How does a binder hold on to the edge of a β-strand when the ground beside it is part greasy and part acidic? Backbone groups need hydrogen-bond partners, nonpolar side chains need cover, and carboxylates are costly to take out of water. That was the problem posed by this site on an SseB protein N-terminal domain-containing protein, and the binder was a nanobody.

The target sequence, possibly a single domain of the protein: MFKKLKQKSLQKQTERNIRQRDASQVNEPLTKLGLLVDESEFQDFEELYDFSMLLGIQRKDVKVFSFLPTKQKLPSLRQNQIYHKDFTWKGEIHNQNAREFLEMPFDVLIGYYKGSHEFLDLMVSASKAKFKVGVARADPRFYDLIIEIEPEEISAFKTELKKYLKILKKIS

The starting nanobody: EVQLVESGGGLVQPGRSLTLSCAASGFTFIDYTMGWYRQAPGKQRELVAAIGNIVMLYADSVKGRFTISRDNAKNSIYLQMNSLRPEDTALYYCAAALDGLDFRYWGQGTQVTVSS

Backbone model:
């Protein structure tokens, strides 16, 4: 019961963020890359940092933030992790590292999680990233580019991502 | 001969919805990226949305309001336009590209006018 009320509140905030997005800089070339992942689906973080080599940017300019699907009351979170209790019933994010990530003006943000995810959808919508990329079954309201490839097929995703970022002149 | 035929345009009030359709013929439809462009008077033609087999791309001005879809069995694409605004008033073109976003084939367009 409480979970369903929180879910509705998060959806309202997500929709508000969509309407308020500033996309004046969606055409900027890629230098800084952000990734949001669901740890229930994908845990190979080195493959994510290796996007730097694929896309011709520096590894230090790739930032990964993850959702930890834990039920523990007081988990020990890494600096780049968030879990369900960091989201308030009003849809606020009480995780300073997550708030700093969302304020970063990434040239590209990849929502690297399939389908809908009430918490990660909110984070994507709140991100200051200039250009947003989704994967299989991503909601087209949040993303500029959607590549319908499952997260498990990361090699195929990397190939299509590189192709379309070149077409869009974000990389050479 | 390649043909792209748009339909579904019209005069609508702000806040209402409209669905555009484009029927394609004369090429192997599944091999092409399809797109919707629009051009308002005195402005440059701009991409609204594009759809390949596994990739979709949206202009920022229409995200959350417009949805592109394709039906490969009917050689058709659609643009569902919701929450229409006066600034959406334009001639809407269907387009096709064999590679990337290099659109080589164009329809004649369908007019969408959003006015009270």
């Amino acid at each position: 019961m409480f979970k369903k009320l929180k879910q509705k509140s998060l959806q309202k905030q997500t929709e508000r963020n969509i309407r308020q997005r500033d996309a004046s800089q969606v055409n900027e070339p890629l230098t800084k890359l952000g990734l949001l992942v669901d740890e229930s689906e994908f845990q190979d973080f080195e493959e994510l940092y290796d996007f730097s080599m694929l896309l011709g940017i520096q590894r230090k300019d790739v930032k990964v933030f993850s959702f930890l699907p834990t039920k523990q009351k007081l988990p020990s979170l890494r600096q780049n992790q968030i879990y369900h209790k960091d989201f308030t019933w009003k849809g606020e994010i009480h995780n300073q590292n997550a708030r700093e990530f969302l304020e970063m003006p990434f040239d590209v943000l990849i929502g690297y999680y399939k389908g809908s995810h009430e918490f990660l959808d909110l984070m994507v919508s709140a991100s200051k990233a200039k250009f947003k990329v989704g994967v299989a079954r991503a909601d087209p309201r949040f993303y500029d580019l959607i590549i319908e490839i499952e997260p498990e097929e990361i090699s195929a995703f990397k190939t299509e991502l590189k192709k379309y970022l070149k077409i869009l002149k974000k990389i050479s | 001969e390649v043909q792209l035929v748009e339909s579904g345009g019209g005069l609508v009030q702000p806040g209402r919805s409209l669905t555009l359709s484009c029927a394609a013929s004369g090429f192997t439809f599944i091999d092409y990226t399809m797109g919707w462009y629009r051009q308002a008077p005195g402005k440059q033609r701009e991409l609204v949305a594009a759809i390949g087999n596994i990739v979709m791309l949206y202009a920022d001005s229409v995200k959350g309001r417009f949805t592109i879809s394709r039906d490969n069995a009917k050689n058709s694409i659609y643009l569902q336009m919701n929450s229409l605004r006066p600034e959406d008033t334009a001639l809407y073109y269907c387009a096709a590209a064999l590679d990337g976003l290099d659109f080589r084939y164009w329809g004649q367009g369908t007019q969408v006018t959003v006015s009270s």

All structures and outcomes were computed rather than measured, with each swap judged by how its predicted interface scored. Residues are numbered sequentially along each chain, without an antibody numbering scheme.

In the starting model, the binder's CDR2 ran alongside a target strand, with the backbones of Ile54, Met56 and Tyr58 hydrogen-bonded to those of target Glu148, Ile146 and Asp144, respectively. Between them, binder Val55 and Leu57 rested against the strand and a neighbouring helix, while Leu101 in CDR3 met target Ile167. Each trial began from the best sequence so far, called the working design.

## Trial 1: Gly100→Glu

The swap Gly100→Glu, in the binder's CDR3, scored below the starting design. Glycine had only grazed target Ile167, and the variant could not be placed on the target with confidence. A carboxylate beside that nonpolar side chain may have been unwelcome, or the loop may have needed glycine's flexibility.

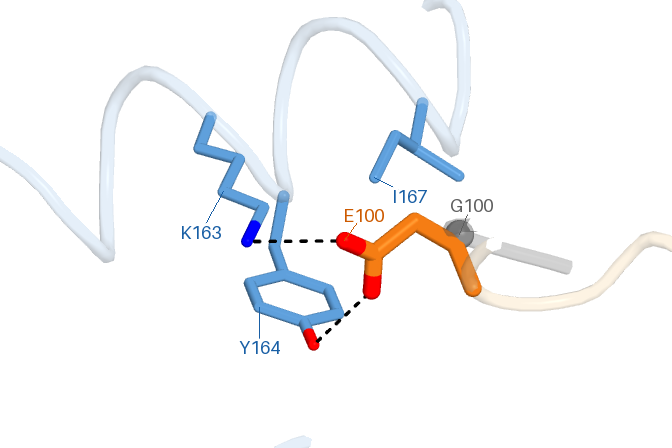
Binder Gly100→Glu, with the old residue in gray, the new side chain in orange, and target Lys163, Tyr164 and Ile167 in blue. These views use one predicted model apiece and draw its polar contacts as dashes; some don't hold up in repeat predictions, and the text doesn't count them.

## Trial 2: Ile54→Arg

With Ile54→Arg in CDR2, predicted affinity rose. Isoleucine had rested against target Ile149 and Glu160. Arginine kept the Ile149 contact and the backbone hydrogen bond to Glu148, and it formed a salt bridge with Glu160. The likely benefit was that an acidic part of the target now faced a positive charge in place of plain hydrocarbon. Arg54 entered the working design.

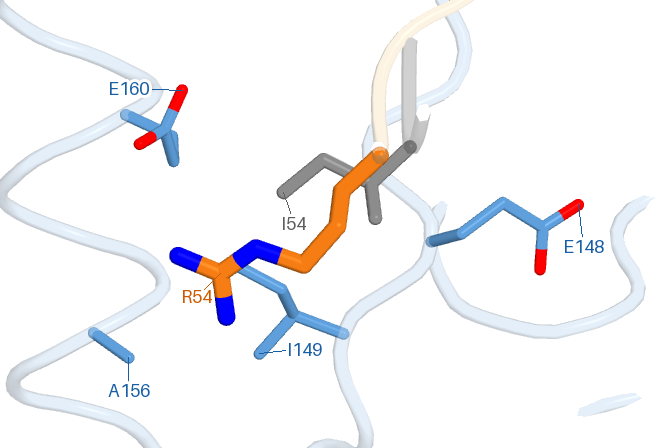
Binder Ile54→Arg, shown with target Glu148, Ile149, Ala156 and Glu160.

## Trial 3: Thr33→Ile

Thr33→Ile, in CDR1, was predicted to be strongly advantageous. Threonine had hardly reached Tyr164 on the target helix, whereas isoleucine packed against it. Both residues branch at the β-carbon, but isoleucine carries an ethyl group where threonine has a hydroxyl, so extra reach and a greasier surface probably suited the aromatic ring. The working design now carried both Ile33 and Arg54.

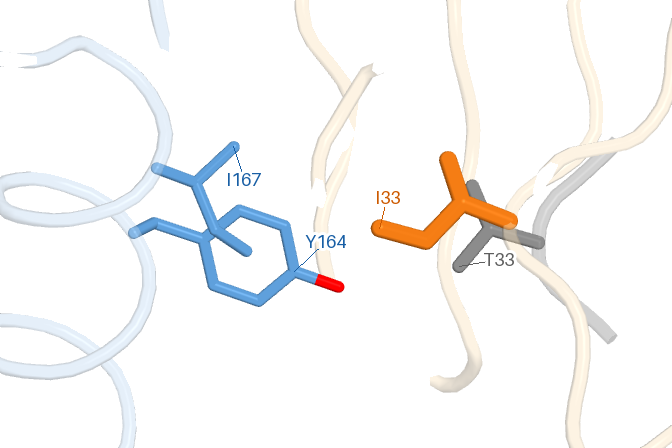
Binder Thr33→Ile, shown with target Tyr164 and Ile167.

## Trial 4: Arg54→Leu

Back in CDR2, Arg54→Leu lowered predicted affinity. In the updated working design, Arg54 no longer showed the Glu160 salt bridge, but it made an additional hydrogen bond to the backbone of target Glu148. Leucine lost that bond while keeping the backbone pairing and the contact with Ile149. Either the missing bond or the missing charge could have been responsible, and this swap could not separate them. Arginine stayed.

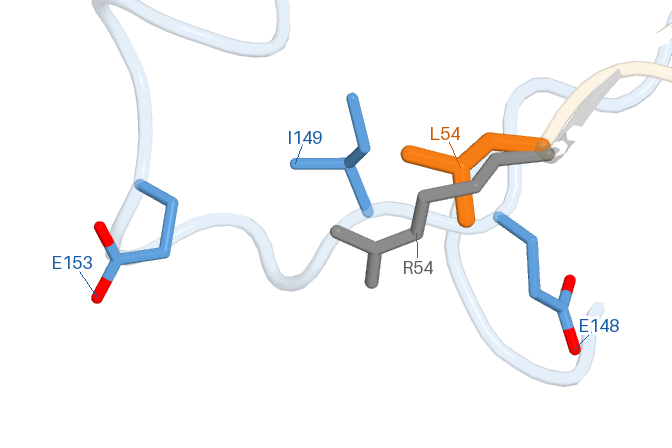
Binder Arg54→Leu, with target Glu148, Ile149 and Glu153.

## Trial 5: Gly52→Phe

The CDR2 swap Gly52→Phe scored far below the working design. Glycine had sat just within reach of target Tyr164. An aromatic ring might in principle stack on that tyrosine, but the prediction gave no reliable arrangement of the complex. There may have been no room for a side chain, or the loop may have needed backbone angles that favor glycine.

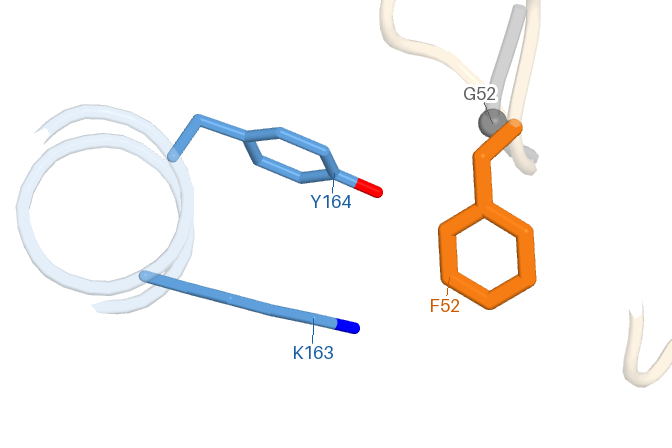
Binder Gly52→Phe, with target Lys163 and Tyr164.

## Trial 6: Arg54→Lys

Arg54→Lys was predicted to be tolerated, scoring about level with the working design. Lysine kept the backbone pairing with target Glu148 but lost both the additional hydrogen bond and the packing against Ile149. Those contacts therefore looked dispensable, which pointed to the shared positive charge as the useful feature near the target's glutamates. With nothing gained, the working design kept arginine.

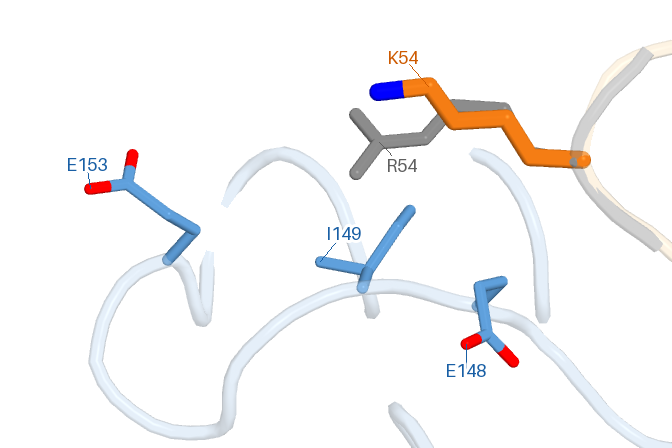
Binder Arg54→Lys, with target Glu148, Ile149 and Glu153.

## Trial 7: Gly52→Ile

With Gly52→Ile, predicted affinity fell steeply. Glycine's glancing contact with target Tyr164 gave way to a model too uncertain to interpret. An aliphatic side chain had now fared as poorly as an aromatic one, suggesting that this part of CDR2 depended on glycine's small size or conformational freedom.

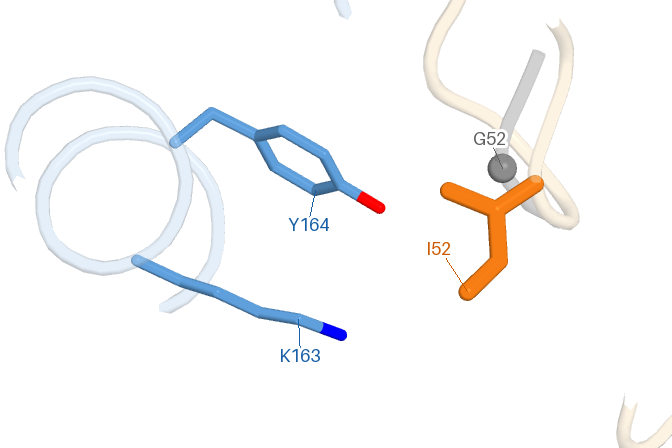
Binder Gly52→Ile, with target Lys163 and Tyr164.

## Trial 8: Met56→Arg

Met56→Arg, in CDR2, was predicted to be damaging. Methionine had lain against target Ile146 while their backbones hydrogen-bonded. Arginine preserved the backbone bond and gained a salt bridge with target Glu148, but gave up the packing. Covering the isoleucine was apparently worth more than the new ion pair, perhaps because charged groups must shed some water in order to meet. Methionine was retained.

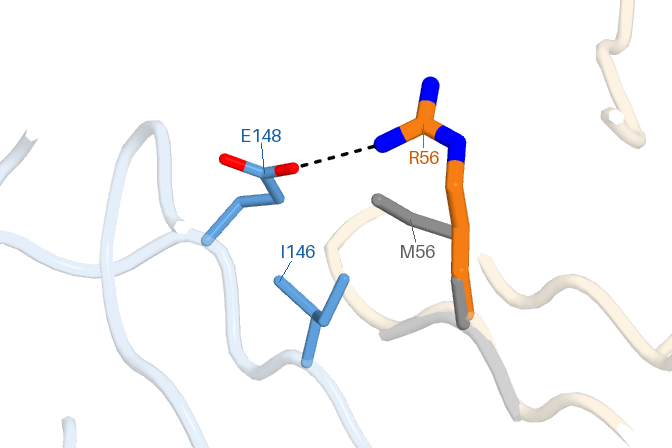
Binder Met56→Arg, with target Ile146 and Glu148.

## Trial 9: Arg54→His

Arg54→His scored below the working design. Of arginine's contacts, histidine kept only the backbone pairing with target Glu148, just as lysine had, so the contacts did not explain their different outcomes. Charge offered a plausible reason: histidine is mostly neutral at physiological pH, and like isoleucine and leucine it trailed arginine, while positively charged lysine kept pace.

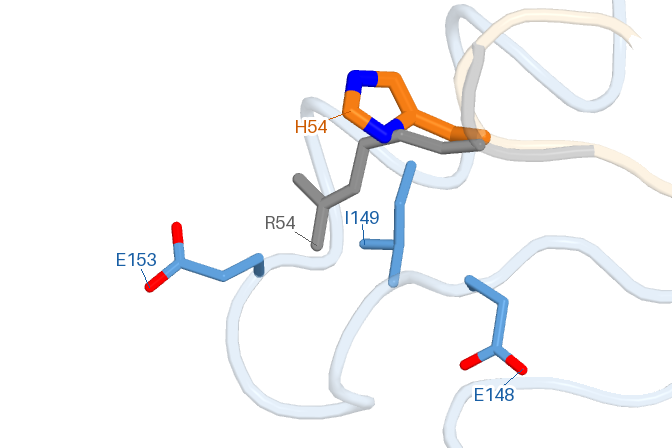
Binder Arg54→His, with target Glu148, Ile149 and Glu153.

## Trial 10: Val55→Tyr

Val55→Tyr, in CDR2, brought a large fall in predicted affinity. Valine had nestled among Leu145 and Ile147 of the target strand and Glu160 and Tyr164 of the helix. With tyrosine, no dependable binding geometry emerged. Its long ring probably could not fit that space while the neighbouring backbone stayed paired with the target.

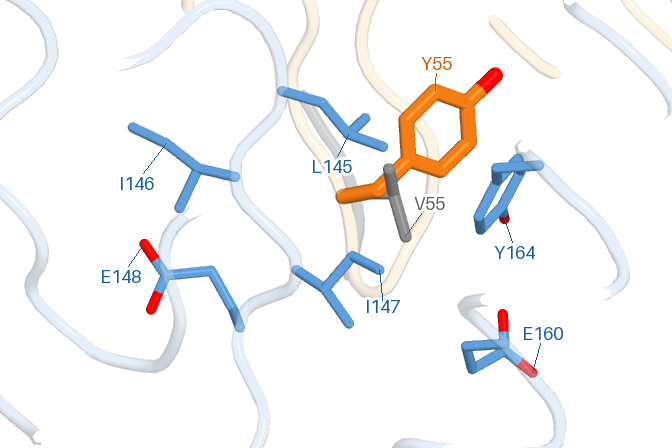
Binder Val55→Tyr, with target Leu145, Ile146, Ile147, Glu148, Glu160 and Tyr164.

## Trial 11: Met56→Thr

The swap Met56→Thr was predicted to be severely damaging. Methionine had supplied both packing and a backbone bond at target Ile146, but the variant's placement was too uncertain to say what survived. Threonine is short, polar and branched near the backbone, and it plausibly could not lie across Ile146 as a long, flexible side chain could.

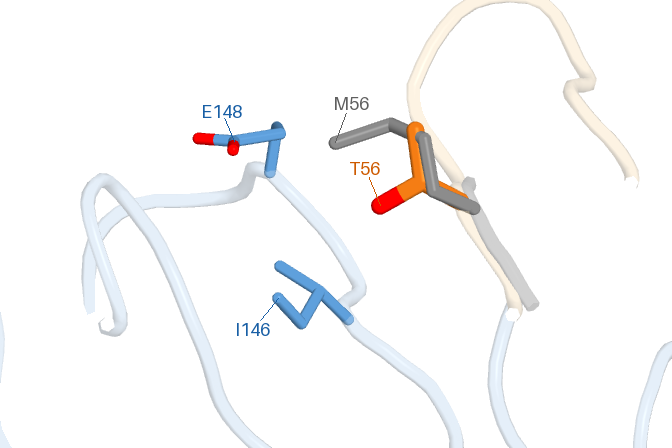
Binder Met56→Thr, with target Ile146 and Glu148.

## Trial 12: Val55→Trp

Val55→Trp scored far below the working design. Valine's fit between the target's strand and helix was replaced by a complex that could not be modelled confidently. Tryptophan offers ample nonpolar surface, but as with tyrosine, its bulk seemed to be more than the space between target Ile147 and Tyr164 could accept.

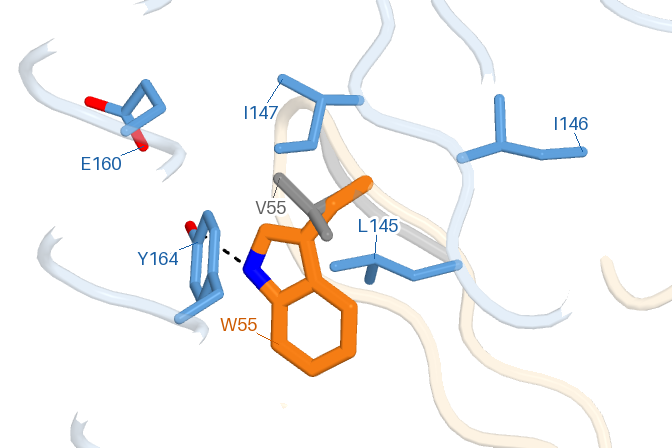
Binder Val55→Trp, with target Leu145, Ile146, Ile147, Glu160 and Tyr164.

## Trial 13: Met56→Ile

After Met56→Ile, predicted affinity fell sharply. The backbone bond to target Ile146 remained, but the side-chain packing there disappeared, and neighbouring binder Val55 lost its contact with target Ile147. Being hydrophobic was evidently not enough. Isoleucine and threonine both branch at the β-carbon and both cost more than unbranched arginine, suggesting that this position preferred a long, slender shape.

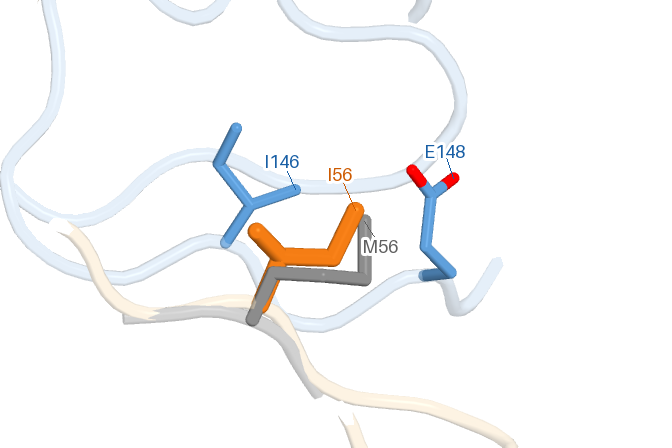
Binder Met56→Ile, with target Ile146 and Glu148.

## Trial 14: Val55→Phe

Val55→Phe was predicted to be highly damaging. Phenylalanine still touched target Leu145 and Tyr164 but lost valine's contacts with Ile147 and Glu160. The disturbance also spread: binder Ile33 no longer packed against target Tyr164, nor binder Met56 against target Ile146. This was the pattern one might expect if an oversized side chain had propped the surfaces apart.

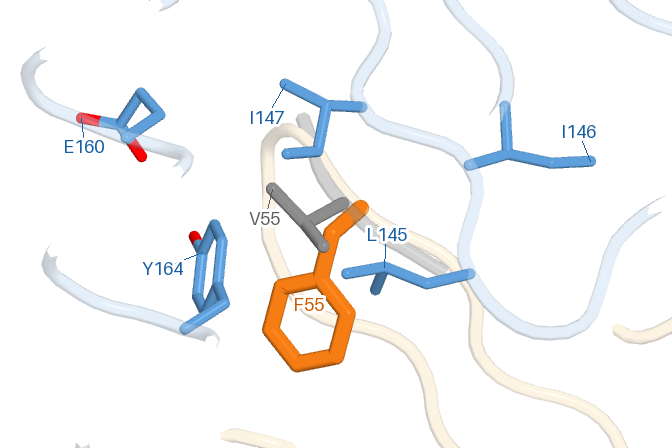
Binder Val55→Phe, with target Leu145, Ile146, Ile147, Glu160 and Tyr164.

## Trial 15: Ile33→Val

In CDR1, Ile33→Val scored far below the working design. Valine is only a methylene group smaller, yet the packing against target Tyr164 dwindled to a faint touch, much as with the original threonine. Since valine is nonpolar too, isoleucine's advantage probably depended on reaching the ring, beyond simply lacking a hydroxyl.

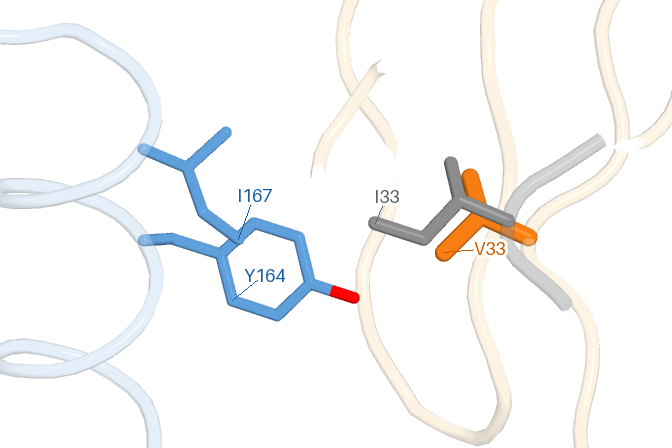
Binder Ile33→Val, with target Tyr164 and Ile167.

## Trial 16: Leu57→His

Leu57→His, in CDR2, caused a steep fall in predicted affinity. Leucine had occupied a nonpolar patch formed by target Phe131, Leu145 and Leu168. The histidine variant had no trustworthy pose, so its contacts were unknown. A flat, polar imidazole would probably have matched the patch poorly, since none of those side chains could offer it a hydrogen bond.

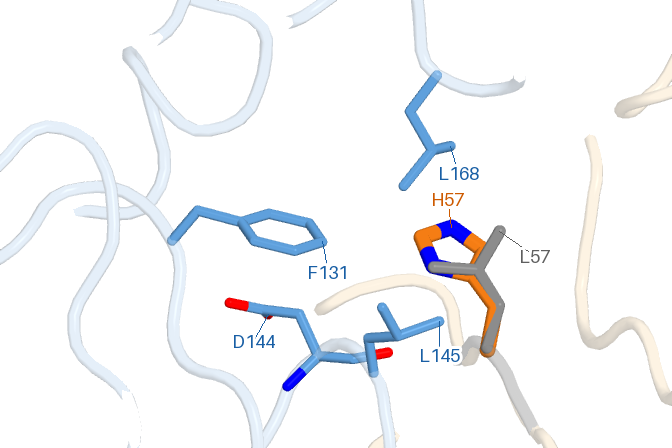
Binder Leu57→His, with the variant laid onto the earlier design's pose beside target Phe131, Asp144, Leu145 and Leu168.

## Trial 17: Gly100→Lys

Gly100→Lys, in CDR3, scored below the working design. Like glycine, lysine only brushed target Ile167, and binder Ile33 even gained packing against that residue, so the contacts did not account for the decline. Both signs of charge had now been unfavorable here, consistent with either a need for glycine's flexibility or a penalty for charge near Ile167.

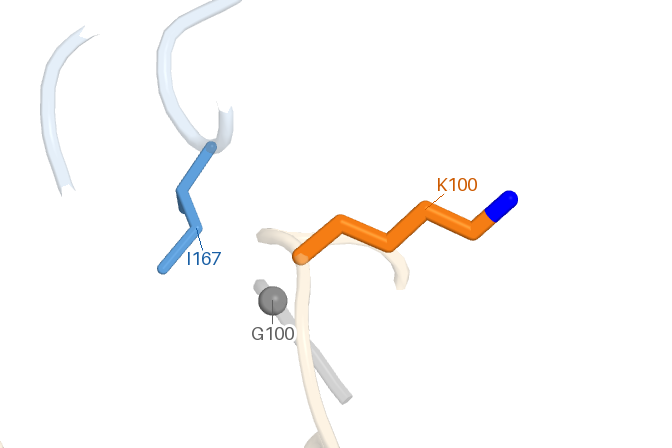
Binder Gly100→Lys, with target Ile167.

## Trial 18: Val55→Ile

The swap Val55→Ile was predicted to be strongly damaging. Isoleucine retained the contact with target Tyr164 but lost those with Leu145, Ile147 and Glu160. It shares valine's branching and nonpolar character, so the likeliest reading was that even an extra methylene overfilled the space. Valine stayed.

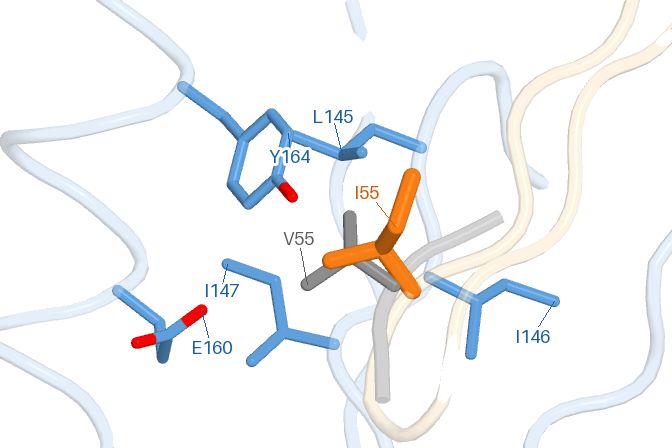
Binder Val55→Ile, with target Leu145, Ile146, Ile147, Glu160 and Tyr164.

## The resulting design

The best design overall carried Thr33→Ile and Ile54→Arg. It scored far above the starting nanobody, and its interface was predicted with moderate confidence.

Its sequence: EVQLVESGGGLVQPGRSLTLSCAASGFTFIDYIMGWYRQAPGKQRELVAAIGNRVMLYADSVKGRFTISRDNAKNSIYLQMNSLRPEDTALYYCAAALDGLDFRYWGQGTQVTVSS

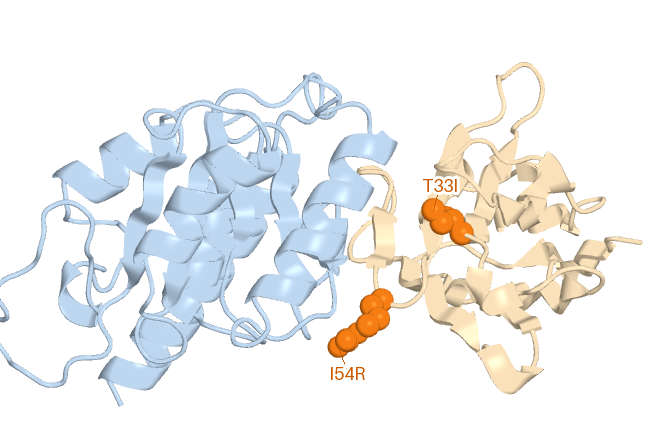
The whole final complex, with the target in pale blue, the binder in pale orange, and the changed side chains, Ile33 and Arg54, as orange spheres.

## What this target wanted from a binder

The predictions favored a CDR2 that paired its backbone with the target through binder positions 54, 56 and 58 and presented closely fitted side chains. These were a compact valine at 55 between strand and helix, a flexible, nonpolar methionine at 56 across target Ile146, and a leucine at 57 on the patch around target Leu145. Position 54 did best with a positive charge, either arginine or lysine, and position 33 with isoleucine, long enough to reach target Tyr164. Binder Leu101 also covered target Ile167, and framework residues Asp60 and Lys63 formed salt bridges with target Arg21 and Asp144, respectively, though no swap tested their importance.

The predictions argued against anything larger than valine at 55, β-branching at 56, a polar ring at 57, a shorter side chain at 33 and bulk in place of Gly52. They penalized, less heavily, a neutral residue at 54, a charge in place of Gly100, and trading the packing at 56 for a salt bridge. Overall, they favored nonpolar side chains sized closely to the target's strand and helix, with a positive charge at position 54 beside its glutamates.